The target was a Roadblock/LAMTOR2 domain-containing protein from the Hyaloscypha hepaticicola/Rhizoscyphus ericae species complex. The site lay where its N-terminal helix met a β-sheet, a largely hydrophobic surface bordered by polar and charged residues.

Target sequence: MQNSSSNFSQTLERLSSKPGVIASLVIDRSSNALLKSTGSFTFWNASTSTSTPTPAGNASSTNGIVPETSTADSGTSFATTILGYVASTSGLVRHMDSEDDLKLLRVRTKKHEIVIVPDPKFIFVVVHEVSA

The starting design was a helical minibinder of 88 residues: QNSLEESILSFLQEFEDRIENDEDAEEVIEEFEDFFGDDFEEFMDKIEELEEGEEEGLDEEEEEELYMLYIIAKVYFILFRDELERKQ

In silico complex, binder last:
Amino acid sequence: MQNSSSNFSQTLERLSSKPGVIASLVIDRSSNALLKSTGSFTFWNASTSTSTPTPAGNASSTNGIVPETSTADSGTSFATTILGYVASTSGLVRHMDSEDDLKLLRVRTKKHEIVIVPDPKFIFVVVHEVSA
Amino acid sequence: QNSLEESILSFLQEFEDRIENDEDAEEVIEEFEDFFGDDFEEFMDKIEELEEGEEEGLDEEEEEELYMLYIIAKVYFILFRDELERKQ
């Protein structure tokens, strides 16, 4: 846990404590970097270029251990992917009206919903389960 | 200072408590969205009114943290509206 101890981190934890919420992220648009994340990213398969080489180590690769990464590792891969979809969807919005902006992007699947709130400086993302 | 942020966090906690206590959730959501306003500038105006007499404005880093908190609060309200619609 970072020692920043800002109220911002507390707010992210409150979002993650809502029933069904599994992860949240804040992405800096100027640097394309993941600033903060909470929760678990086991829903996300980091399929692009090599994730950490650790899970696929030498001949002694462990059996039965899911390649579980730190939040930063899987979260970074997820954030990069989200950035791409936000850019693409923003293009769709500008095609409809060049003066308009994407304000909310929601992706609902059978098991999950990803709520993405882009703004000029940051992108906020919450992932929650859709069950019940 | 952090007292401003703590006040906002207390508002979010109060919002959660009122929703869980079967208060009129649509009305509660509207009250809290009205507090945060339509954009960040309106939110900052309300915050400055609450802090009456403070001459020292927020520096850029403090304002950015408040902006991040403001956006998170709006995401929070979106999630609660979805949950409310499911209860109906």

Every structure and effect described here came from computational prediction and assessment of the interface, with nothing measured.

At the start, the binder's fourth helix laid M68, I71, I72, V75 and L79 across the site, while its first helix reached the target's N7 and T11. Each step was made on the baseline, the best design up to that point.

The first step swapped in L79I and F80L, and the binder ended up with about the same predicted affinity. L79 had rested against the target's V126 and H128, and F80 against its K18. The variant could not be placed reliably, so the tie was weak evidence that these hydrophobic residues were interchangeable. Neither substitution was kept.

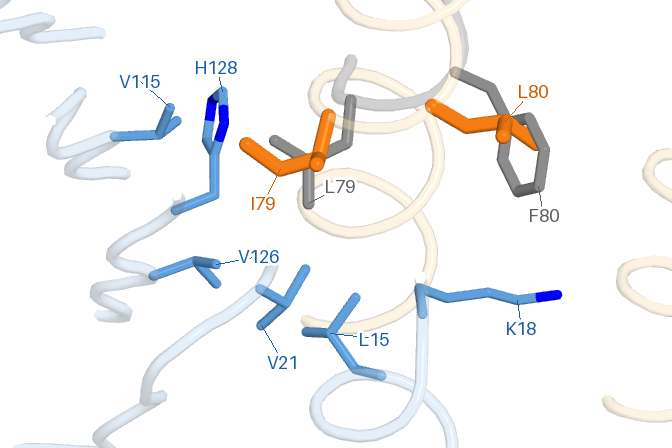
L79I and F80L near the target's K18, V126 and H128, with old side chains in gray, new ones in orange and target residues in blue. In every panel, a dashed line is a polar contact in that particular model; the text counts only contacts that most of the models share.

When L9D and I72Y were applied, predicted binding stayed flat. The binder's L9 had met the target's N7 and T11, whereas aspartate only grazed its R14. Tyrosine at 72 traded the target's F8, T11 and F124 for L15, perhaps making up for what was lost. The baseline stood.

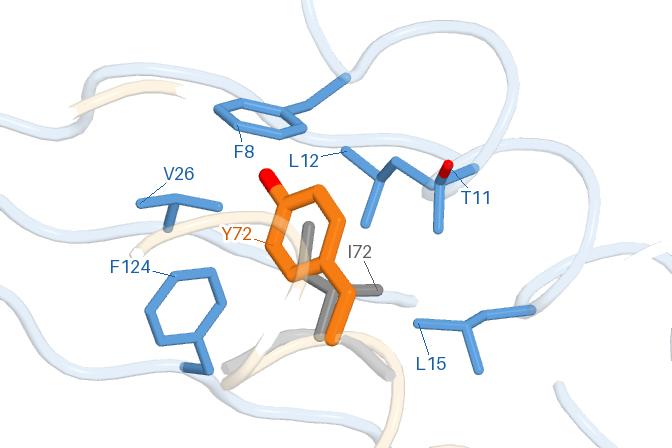
I72Y among the target's F8, T11, L15 and F124.

Modelled engagement by the E5K, E83R variant was essentially unchanged. Lysine lost E5's hydrogen bond to the target's N7, and arginine merely brushed its P19. The binder shifted, so that its F35 and F36 backbones hydrogen-bonded to the target's K18, which F80 had left, and its D39 paired with the target's R14. This arrangement offered no clear advantage and was dropped.

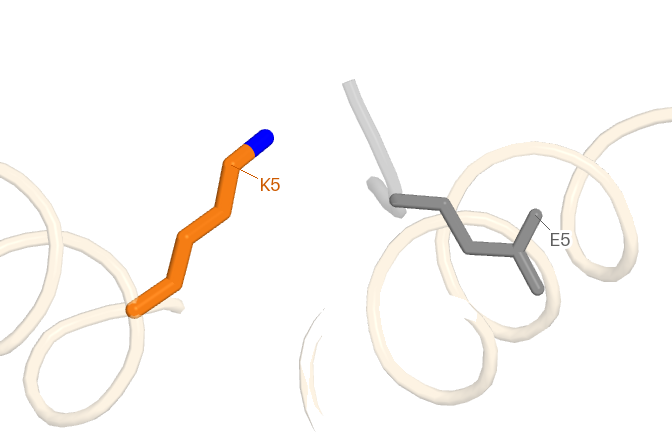
E5K, with the old binder laid onto the new pose and no target residue near enough to draw.

The binder bearing M68S, V75L and L79M was predicted to stick worse than the baseline. M68 had sat among the target's F8, V26, F122 and F124, V75 against its V117 and V126, and L79 against its V126 and H128. No dependable pose emerged for the variant, which was discarded. A small polar serine would fill methionine's hydrophobic niche poorly, though the other substitutions may have contributed.

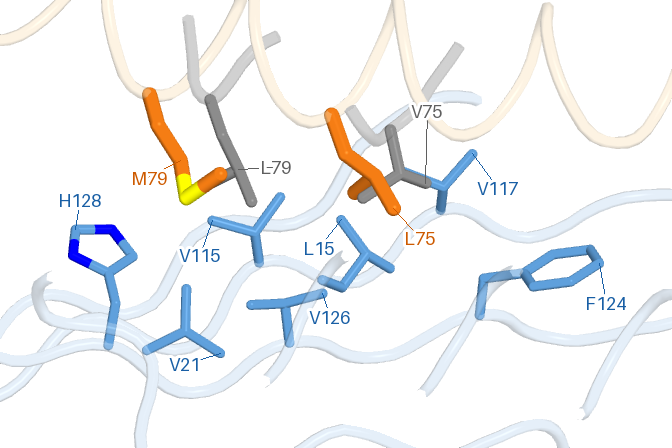
V75L and L79M beside the target's V117, V126 and H128.

With Y67R and V75A, predicted binding went up sharply. Tyrosine's hydrogen bond to the target's D119 became a salt bridge from arginine, which kept contact with the target's F122 and also lay against its K121, despite their like charges. Alanine at 75 met the target's F124 instead of V117 and V126, and the binder's I71 gained the target's F122 and I123. Charge pairing and a closer seat for the helix were both plausible causes, and this step could not separate them. Both substitutions entered the baseline.

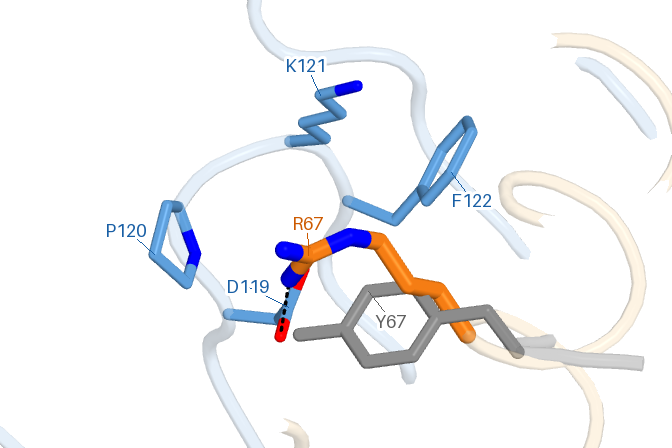
Y67R beside the target's D119, P120, K121 and F122.

Swapping in L69F, K74F and L79T gave a far weaker binder in the prediction. In the baseline, L69 touched the target's F8 and T11, K74 its V117, and L79 its V126 and H128. The variant had no trustworthy placement and was set aside. The added rings may have crowded the interface, while threonine offered less hydrophobic surface than leucine.

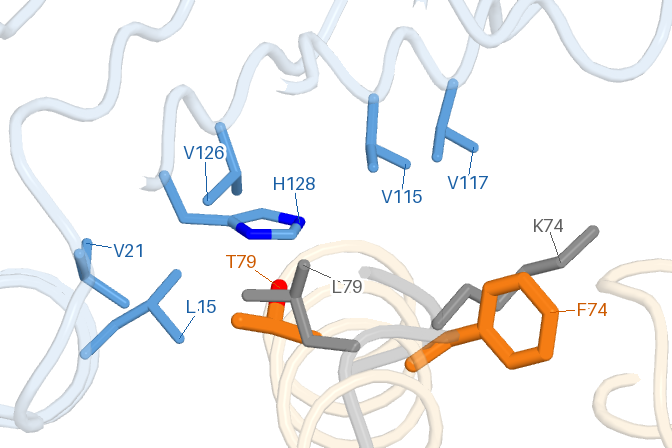
L79T and K74F near the target's V117, V126 and H128.

Once F40K and L79Y were applied, computed binding fell steeply. F40 had only skimmed the target's D119, so losing leucine's fit against the target's V126 and H128 seemed the likelier cause, although lysine could also have disturbed the binder's own fold. The pose was too uncertain to decide, and the baseline remained.

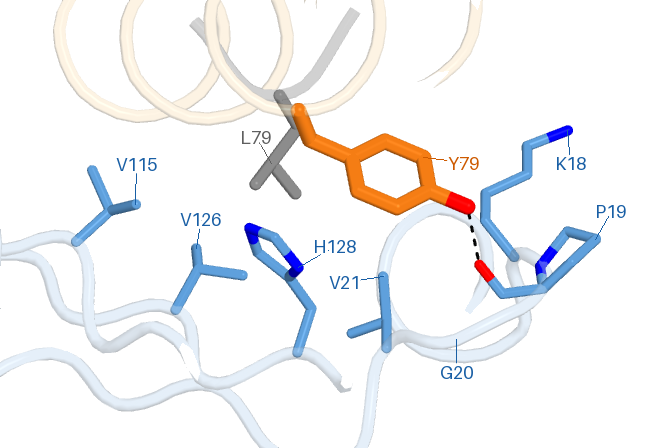
L79Y near the target's K18, V21, V126 and H128.

Predicted engagement by the E16S, E65K variant held roughly level. E16 had scarcely reached the target's R14, and serine hydrogen-bonded to its K18 instead. Lysine at 65 gave up a hydrogen bond to the target's S4 and contact with its F8. Elsewhere, the binder's E20 and E64 gained salt bridges to the target's K18 and K121, while L69 and I72 left its T11. Gains and losses apparently cancelled, and neither substitution was retained.

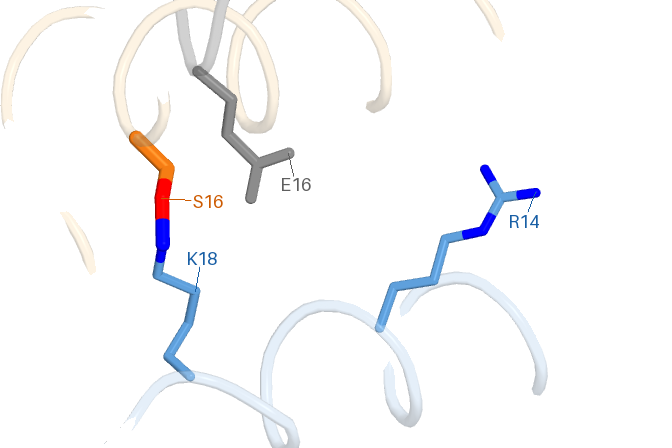
E16S with the target's R14 and K18.

The binder carrying M68W, K74I and Y76P was expected to stick far worse than the baseline. M68 had nestled against the target's F8, V26 and F122, K74 against its V117, and Y76 against its L15 and K18. No credible pose showed what replaced these contacts. Proline probably disrupted the main binding helix, and tryptophan may have been too bulky. The variant went no further.

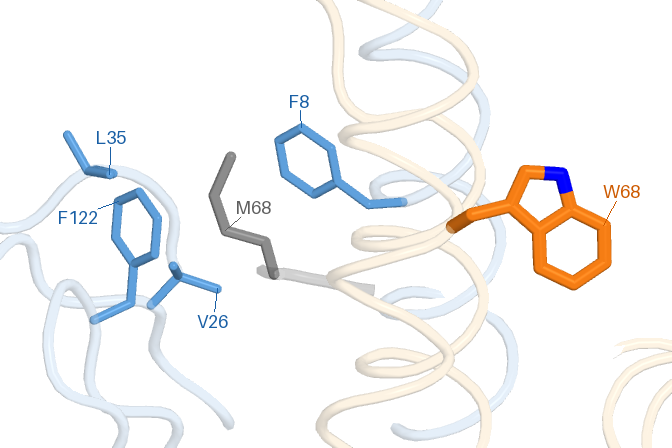
M68W among the target's F8, V26, L35 and F122, with the variant laid onto the earlier design's pose.

Making L9A, G57K and E85R raised predicted binding. L9 had leaned on the target's N7, while alanine made only glancing contact with its T11 and R14. Positions 57 and 85 had no lasting contact before or after, so the contacts did not explain the gain. All three substitutions were carried forward.

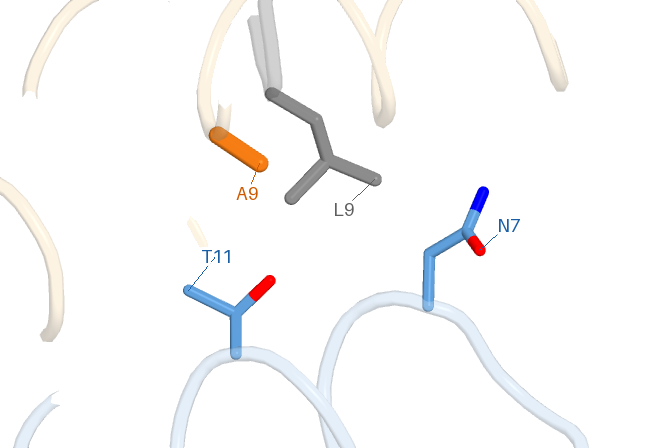
L9A near the target's N7 and T11.

With L69E and I71L swapped in, the design came out a stronger predicted binder. Glutamate preserved leucine's contact with the target's T11 and added hydrogen bonds to its S9 and T11, suggesting that this edge suited a polar partner. Leucine at 71 kept the target's F122 and met D119, but left V117, I123 and F124. The binder's L12 and L79 also gained the target's R14 and K18, respectively. This became the baseline.

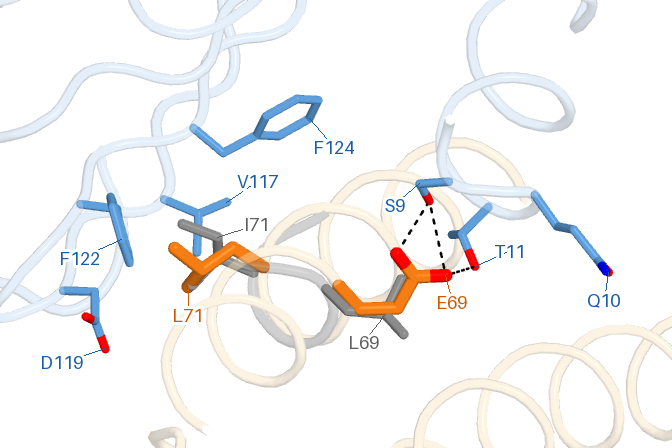
I71L and L69E with the target's S9, T11, D119 and F122.

When D38G, M68L and L71I were applied, computed binding stayed about level. Glycine lost a faint contact with the target's K103, leucine at 68 added its F8 to V26 and F122, and the restored isoleucine regained its V117 and F124. The binder's L12, however, left the target's R14. The tie hinted that L69E had mattered more than I71L in the previous step, though neither was tested alone. The baseline was unchanged.

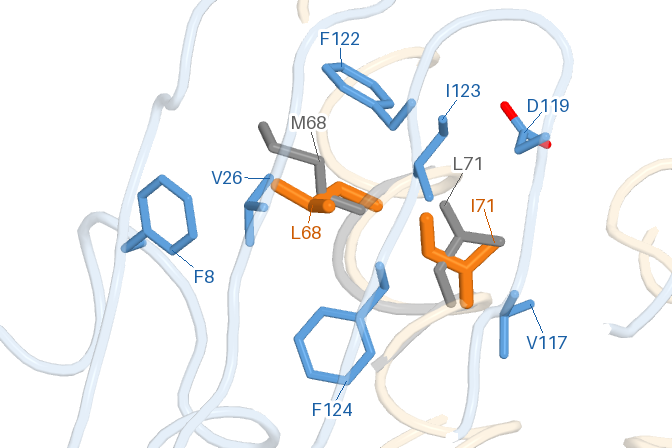
L71I and M68L among the target's F8, V26, V117, F122 and F124.

Modelled engagement by the Q1S, V28A variant waned greatly. Neither position held the target before or after, yet the binder's L12 lost the target's R14, and its D39 lost a salt bridge to the target's K103. Trimming valine in the second helix might have loosened the binder's fold, but the contacts gave no direct explanation. The pair was dropped.

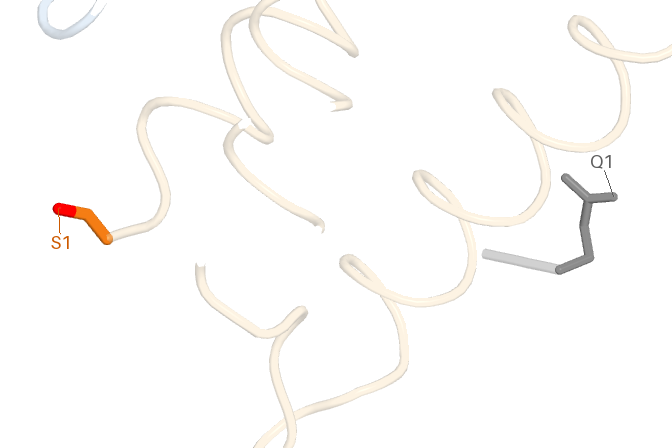
Q1S, with the old binder laid onto the new pose and no target residue close enough to show.

The binder bearing L12I and Y76F was predicted to hold less well than the baseline. Its residue 12 moved from the target's R14 to L15. The ring at 76, now without a hydroxyl, left the target's R14 and K18 for S16, V21, F124 and V126, keeping L15. The binder's Q13 and E16 lost their polar links to the target's R14, with E16 turning to K18. The added hydrophobic contact apparently did not repay the release of R14, and the variant was not kept.

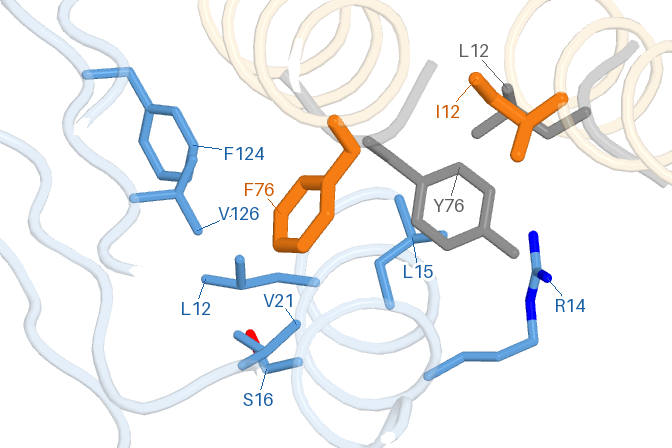
Y76F and L12I near the target's R14, L15, V21, F124 and V126.

Making L12N and E64W sent predicted binding far down. Asparagine lost leucine's hold on the target's R14. Tryptophan reached the target's F8 and kept F122, but forfeited the salt bridge to K121. Although the binder's D34 and F35 picked up R14, its Q13 and E16 let go of it, and its D39 parted from the target's K103. Disruption of these charged edges plausibly explained the loss, and the baseline stayed.

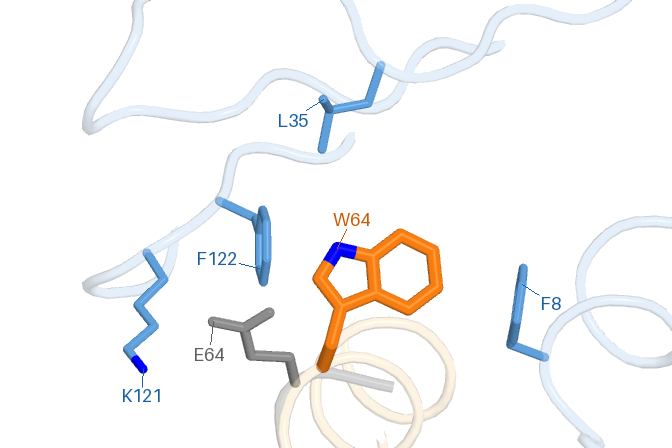
E64W beside the target's F8, L35, K121 and F122.

Swapping in E65D, R67E and I72T left a far weaker predicted binder. Position 65 lost only a marginal contact with the target's N7. Glutamate at 67 replaced the salt bridge to the target's D119 with a close like charge, and threonine at 72 met the same target residues, T11, L12 and F124, with a smaller, more polar side chain. Repulsion and poorer hydrophobic burial probably both counted. None of these was adopted.

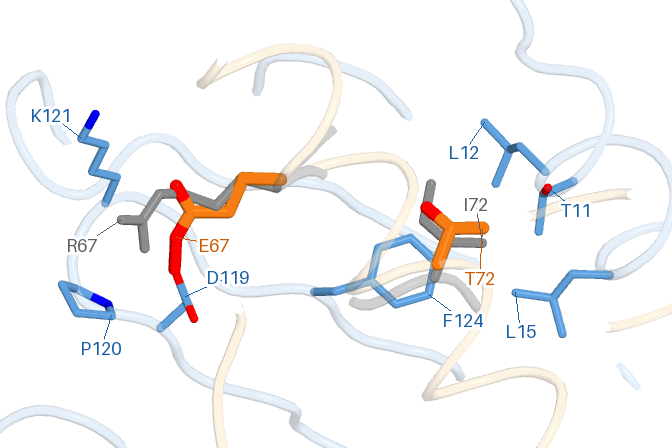
I72T and R67E with the target's T11, L12, D119, K121 and F124.

The best design overall came from step 11 and carried L9A, G57K, Y67R, L69E, I71L, V75A and E85R. It was predicted to bind far better than the start, with a confidently modelled interface.

Final sequence: QNSLEESIASFLQEFEDRIENDEDAEEVIEEFEDFFGDDFEEFMDKIEELEEGEEEKLDEEEEEELRMEYLIAKAYFILFRDELRRKQ

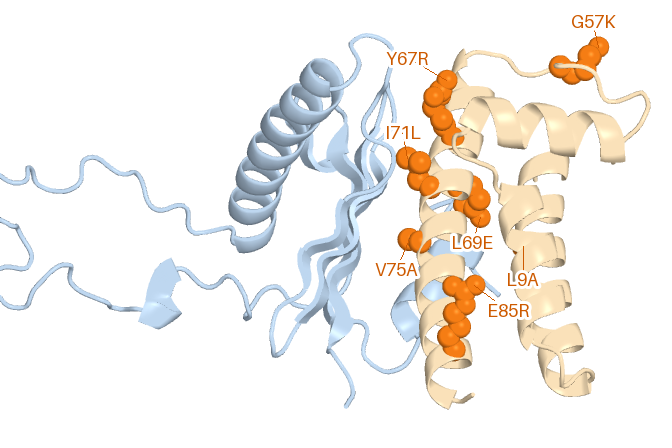
The whole final complex, with the target in pale blue, the binder in pale orange and side chains that differ from the start as orange spheres.

For this target, the predictions favored a helix with a hydrophobic face of moderate bulk, although substitutions always came in groups and individual preferences remained inferences. That face had methionine or leucine at 68 against the target's V26 and F122, leucine or isoleucine at 71, isoleucine at 72 and a small alanine at 75 over the target's F124, and leucine at 79 against its V126 and H128. Every variant that replaced L79 lacked a reliable pose.

Around that face, the predictions favored complementary polar groups: arginine at 67 for the target's D119, glutamate at 64 for its K121, and glutamate at 69 for its S9 and T11. The binder's L12, Q13, E16 and Y76 gathered around the target's R14, while its acidic D39, D82 and E83 paired with the target's K103, R106 and K18. The predictions argued against an acid at 67, proline within the binding helix, serine or tryptophan at 68, and added aromatic bulk at 64, 69, 74 or 79. They also advised caution with any change that loosened the first helix's hold on the target's R14, even one made away from the interface.